Biochemist: A cysteine in a loop rich in serine and glycine marks this site on the probable chemoreceptor glutamine deamidase CheD, from bacteria.

The target sequence is MLKRIVVGISDMKISARASEVLVTHSLGSCLGLAAWDAGARVGGLIHCLLPKATGPDVKNPNMYVNVGVPAMIRKMLSKGCTKEGLVFRAAGCARMLGIQNQFDTGSQNLAMLEALFAKNGVKLAAKDVGGSIPRTMYLCMDTGQVTITSQGKEWLL

The starting minibinder, 63 residues long, is MTKEELLEEAKEEARKLKKIFKESGFSEREKRIIRIAALQNMAGFYGNDKELIEKLKRLFEEA

The predicted pose of the binder on its target:
């Protein structure tokens, strides 16, 4: 009897309830990032649309990888997570080939995340990124497991 | 995800963007960039369906 908590585009949720599953749908070029601290039993899921905010007054921080990801981590630390306990898994950042565009937003989102993590000495435990597939990402709060679904298939990340 | 499910998801995302734009002081340039990014994120699921792509474009342009 798990309650699904939907993390929409440009949104972030943190849970400490084992009865919840955090889910974010429609990861094309967007970044999905799941964070889990088993010791604290706290999880977070963010769905970022763009890599970097363009100005000093950031509206809707969770829209941007460079603002929303650090903000989620900070909030998780305030809820009892630790740097040593947090485990991060990423999904999405696909290259959508059917649409003309001036930017490869998927690659830019991933590059921003990896640069932030490298600068701060943080490692991704796993990633399922790139390609030309849509992804849905689940973080199960009872186990901390991350599941990806795409086009009728399902696998652990 | 079926095309019908994609359209329903896109409607929810467009409503969210419309609320964000109403509550925040985004410039028209920022809004344009955000709408394009949202379309790119959704449209790749069915990139070969030009009718669906046009529906998605219209949906996000109206946000």
């Amino acid at each position: 009897m798990l309650k699904r908590i939907v993390v929409g585009i440009s949104d972030m949720k943190i849970s400490a309830r084992a009865s919840e599953v955090l889910v974010t749908h429609s990861l094309g070029s967007c970044l999905g990032l799941a964070a889990w601290d088993a010791g604290a039993r706290v999880g977070g899921l963010i769905h970022c649309l763009l890599p970097k905010a363009t100005g000093p007054d950031v509206k809707n921080p969770n829209m941007y990888v460079n603002v929303g990801v650090p903000a989620m981590i900070r909030k998780m630390l305030s809820k009892g997570c630790t740097k040593e306990g947090l485990v991060f898994r990423a999904a999405g950042c696909a290259r959508m080939l059917g649409i003309q565009n001036q930017f490869d937003t998927g690659s830019q989102n991933l590059a921003m995340l990896e640069a932030l993590f490298a600068k701060n000495g943080v490692k991704l435990a796993a990633k399922d990124v790139g390609g030309s597939i849509p992804r849905t990402m689940y973080l199960c709060m009872d186990t901390g497991q991350v599941t990806i679904t795409s086009q009728g298939k399902e696998w652990l990340l | 995800m079926t095309k019908e499910e994609l359209l329903e998801e896109a409607k929810e995302e467009a409503r969210k963007l419309k609320k964000i734009f109403k509550e925040s002081g985004f410039s028209e340039r920022e809004k344009r960039i955000i709408r394009i990014a949202a379309l790119q994120n959704m449209a790749g699921f069915y990139g070969n369906d030009k009718e669906l792509i046009e529906k998605l474009k219209r949906l996000f342009e109206e946000a």

How do they meet?

Structural biologist: The binder's second helix puts N41 against that cysteine, C30, while its first helix lies by target I9. Every structure and binding outcome here comes from prediction, with nothing measured.

Biochemist: What does I20V do in the first helix?

Structural biologist: It is predicted to weaken binding. Isoleucine rests against target N60 and M63, whereas the shorter valine only grazes N60, so lost reach may be the cost. Binder A43 and I53 also leave target I99.

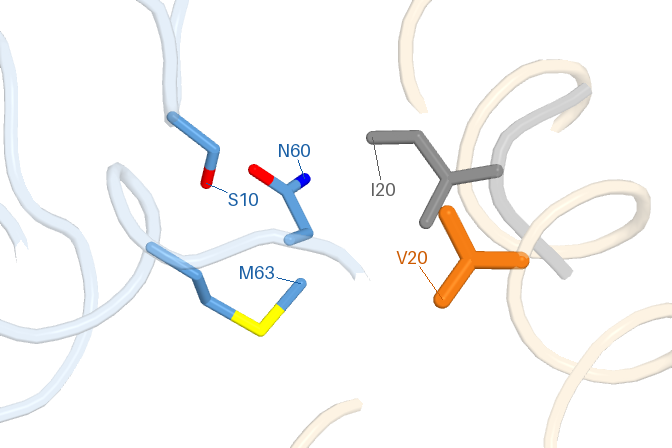
I20V, with the old side chain gray, the new one orange, and target S10, N60 and M63 blue. The close-ups each come from a single predicted structure, whose polar contacts are dashed; the description keeps to bonds found in a majority of the models.

Biochemist: And F26V, in the following loop?

Structural biologist: Predicted affinity rises, making this the working design. Valine gives up the ring's contact with target K59 and finds no steady partner. Elsewhere, binder F45 gains target M96 and binder I53 loses target I99. These contacts don't clearly explain the gain.

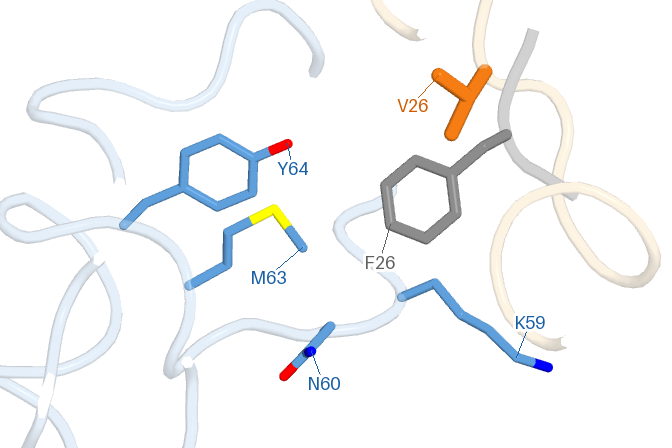
F26V beside target K59, N60, M63 and Y64.

Biochemist: How does I36Q+N48Q fare?

Structural biologist: The modelled interface improves, and both substitutions carry forward. Neither original residue had a steady target contact. Q36, in the second helix, now brushes target N101, while loop residue Q48 stays unengaged. An amide may suit that polar neighbour, but neither substitution can be credited alone.

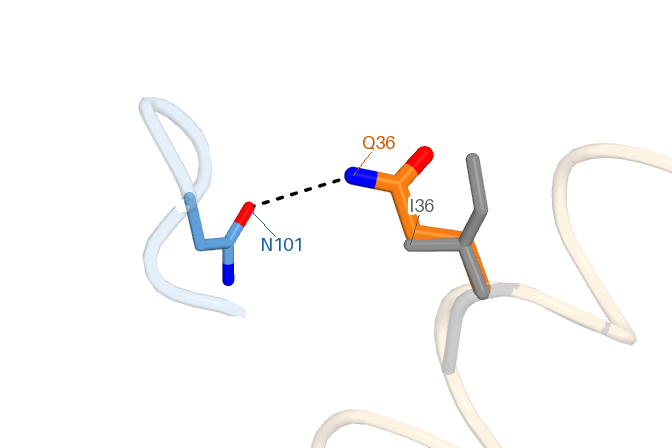
I36Q beside target N101.

Biochemist: What about A43G in the second helix?

Structural biologist: It scores level with the working design and isn't kept. Removing the methyl group leaves only a glancing contact with target I99, suggesting that this packing contributes little.

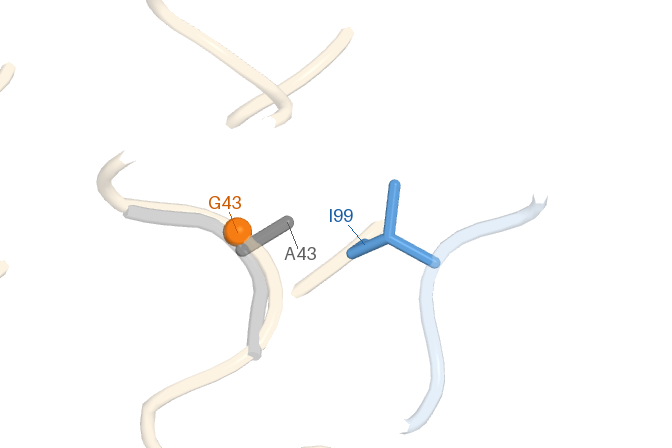
A43G beside target I99.

Biochemist: And Q36M+A43V?

Structural biologist: Predicted affinity falls sharply. V43 still meets target I99, but M36 loses the light touch on target N101. Binder K16, Q40 and F45 also lose contacts. A branched side chain may fit poorly at 43, though the methionine could equally be responsible.

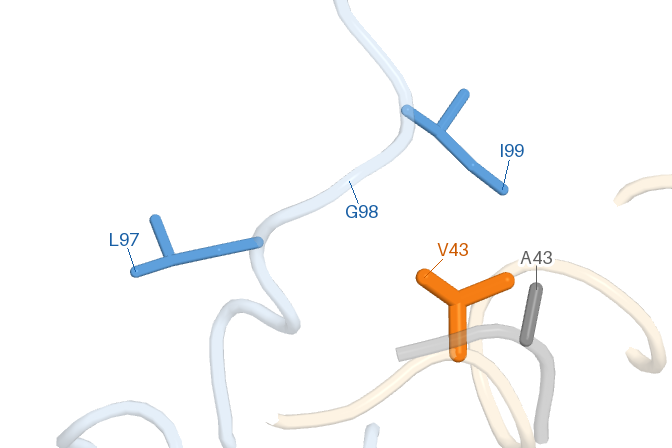
A43V with target L97, G98 and I99.

Biochemist: What happens next door with M42F?

Structural biologist: That variant is far inferior by the score. Phenylalanine keeps methionine's packing against target I9 and adds target S26, so the contacts don't account for it. Perhaps a rigid ring fits less easily than a flexible chain.

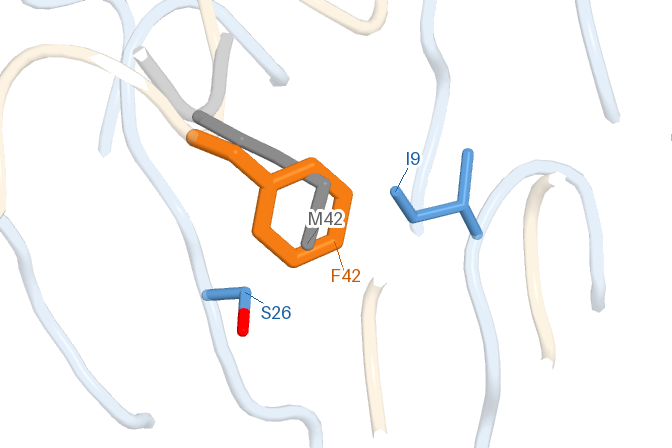
M42F with target I9 and S26.

Biochemist: E9R+K16E reverses two charges in the first helix. What follows?

Structural biologist: The modelled interface deteriorates badly. R9 preserves the hydrogen bond to target S26, but E16 loses lysine's bond to the backbone of target I9, and the binder shifts. A carboxylate cannot donate a hydrogen bond to a backbone carbonyl, which may contribute, although the substitutions aren't separated.

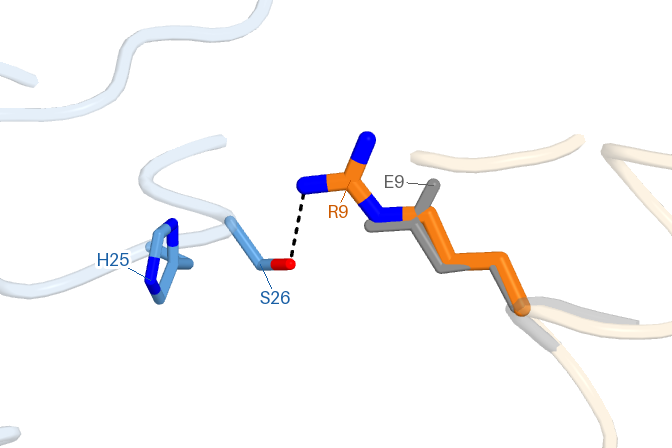
E9R near target H25 and S26, with the old binder laid onto the new pose.

Biochemist: And E9S+L39Y?

Structural biologist: It scores below the working design. Tyrosine, in the second helix, sits more fully against target I99 than leucine did, but the short serine loses glutamate's hydrogen bond to target S26. Binder F45 also leaves that residue. The added packing may not repay those losses.

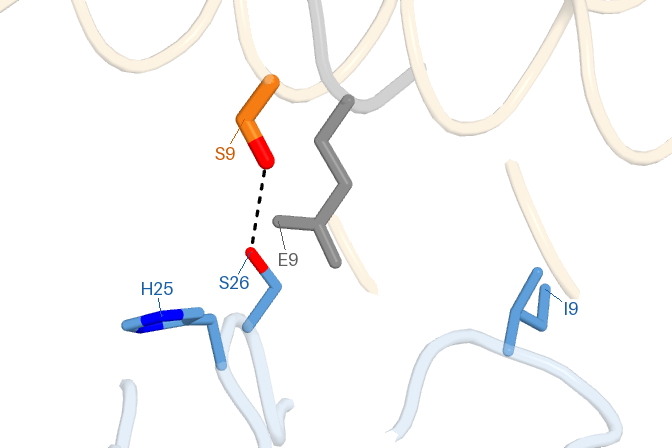
E9S with target I9, H25 and S26.

Biochemist: What does N41T do?

Structural biologist: It is predicted to weaken binding greatly. Asparagine hydrogen-bonds to the backbone of target S26, G28, S29 and C30. Threonine merely rests against S26 and G28, and the binder changes position. The loop's exposed backbone probably needs the reach of an amide that both donates and accepts hydrogen bonds.

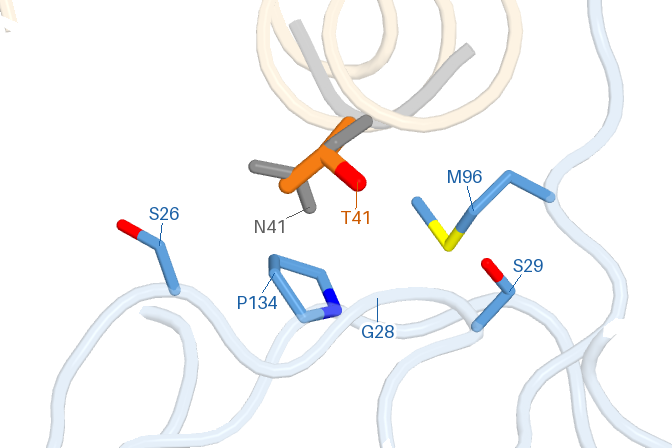
N41T near target S26, G28, S29, M96 and P134, with the old binder overlaid on the new pose.

Biochemist: Back in the first helix, what about E13S?

Structural biologist: Predicted affinity is essentially unchanged, so the working design stands. Serine touches target I9 as glutamate did, which suggests the negative charge is dispensable.

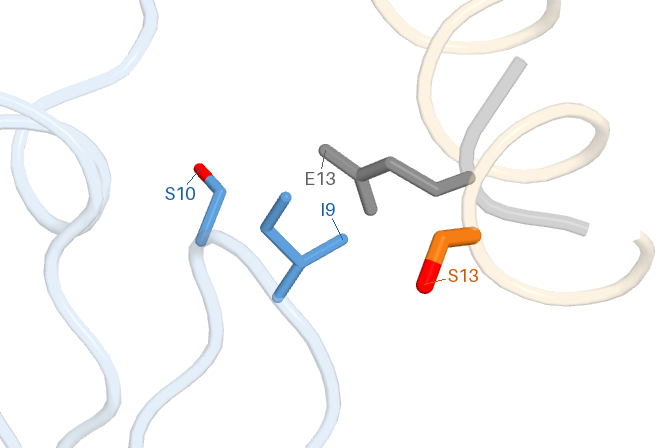
E13S beside target I9 and S10.

Biochemist: How does I20M+F45W compare?

Structural biologist: It scores about the same and is set aside. Methionine trades target N60 for K59 and M63. Tryptophan, in the second helix, retains phenylalanine's contacts with target S26, M96 and P134 but loses L27 and G28. Both may be tolerated, or their effects may cancel.

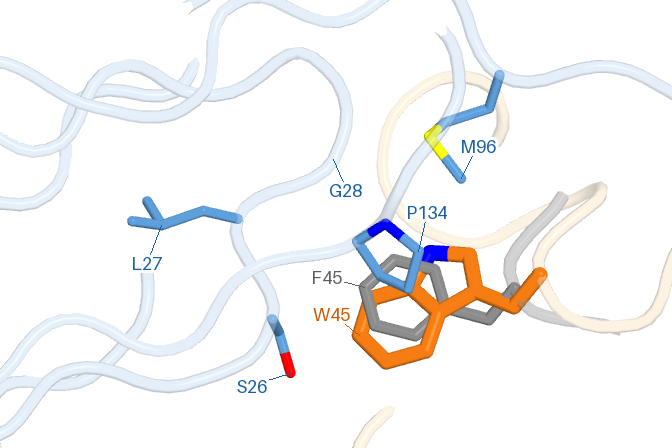
F45W with target S26, L27, G28, M96 and P134.

Biochemist: And the neighbouring substitution, G44A?

Structural biologist: Predicted affinity falls steeply. Glycine lightly touches target M96 and L97, whereas alanine meets target S26 instead, and binder E9 and K16 lose their hydrogen bonds to the target. Even a methyl group seems enough to disturb how the helix sits.

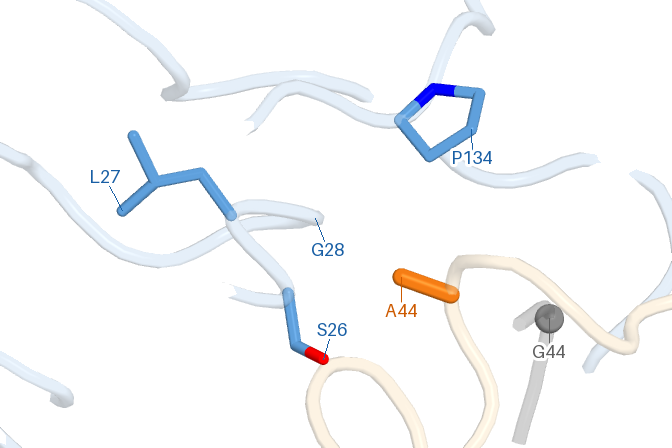
G44A near target S26, L27, G28 and P134, with the old binder laid onto the new pose.

Biochemist: What about M1S, at the binder's amino terminus?

Structural biologist: This variant scores far below the working design. Methionine lies against target H25, while serine has no steady partner, and binder F45 moves from target S26 toward S132 and I133. The long side chain may secure this edge, though one terminal contact hardly explains so large a drop.

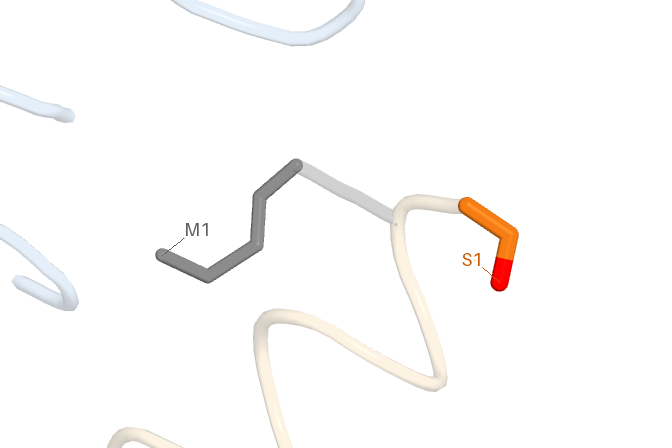
M1S, with the old binder overlaid on the new pose and no target residue close enough to draw.

Biochemist: And E23D+E30K?

Structural biologist: The pair is inferior by the score. In the binder's loop, D23 loses a faint contact with target K59. In the second helix, K30 swaps glutamate's hydrogen bond to target T54 for a salt bridge with target D57. An exposed salt bridge often earns little because water competes, but either substitution could cause the decline.

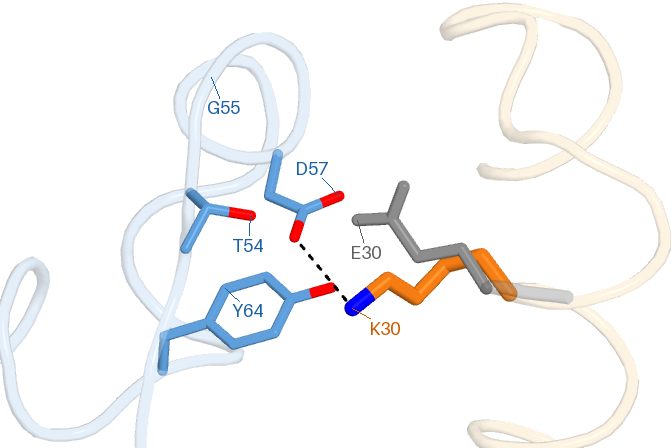
E30K with target T54, G55, D57 and Y64.

Biochemist: What comes of E13F+S24E?

Structural biologist: It is predicted to strengthen binding and becomes the working design. Where glutamate met only target I9, F13 covers I9, S10 and L49. Loop residue E24 has less contact with target K59 than serine had. Binder K16 and N41 gain hydrogen bonds to target S10 and S29, respectively. A ring covering hydrophobic surface is a plausible cause, but its effect isn't isolated.

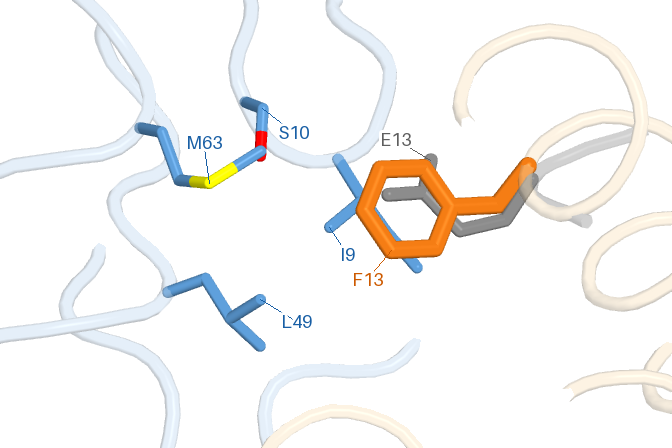
E13F with target I9, S10, L49 and M63.

Biochemist: And A10V+G47P?

Structural biologist: The modelled interface holds steady, and neither is adopted. Position 10, in the first helix, has no steady target contact either way. Proline, in the loop after the second helix, settles against target L97, which glycine only skimmed. Binder F13 and L39 lose target S10 and I99, respectively, perhaps offsetting that.

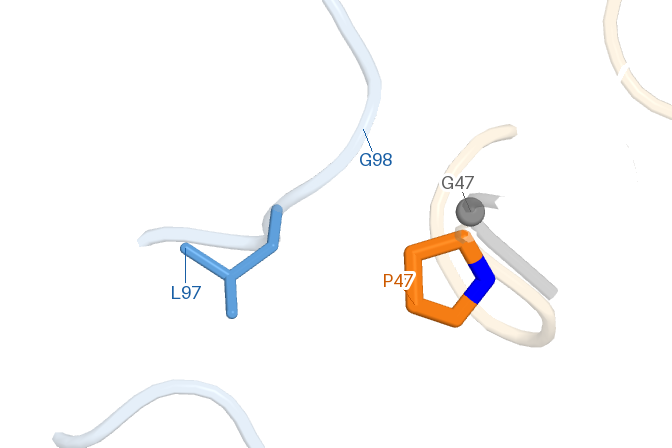
G47P beside target L97 and G98.

Biochemist: Which design comes out best overall?

Structural biologist: The one carrying E13F+S24E+F26V+I36Q+N48Q. It scores far above the start, and its interface is predicted with confidence.

Its sequence is MTKEELLEEAKEFARKLKKIFKEEGVSEREKRIIRQAALQNMAGFYGQDKELIEKLKRLFEEA

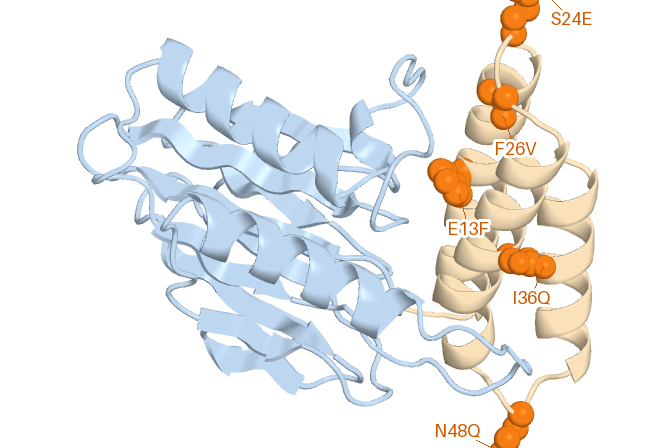
The final complex, with the target pale blue, the binder pale orange and side chains that differ from the start as orange spheres.

Biochemist: So what does this target want from a binder?

Structural biologist: The predictions favor an asparagine at binder position 41, bonding to the backbone of the target's cysteine loop, with a flexible methionine at 42 and glycine at 44. Nearby, an aromatic residue at 45 covers target M96 and P134, and binder Q40 offers an amide to target N101 and T105, though 40 is never varied.

At the edges, they favor methionine at 1 against target H25 and a hydrophobic side chain longer than valine at 20. Paired substitutions give more tentative support to phenylalanine at 13 over target I9 and L49, lysine at 16, glutamates at 9 and 30, and glutamine at 36. Valine is preferred to phenylalanine at 26, even without a steady contact.

They argue against threonine at 41, added bulk at 42 or 44, shortening 1 or 20, and reversing the charges at 9 and 16 together.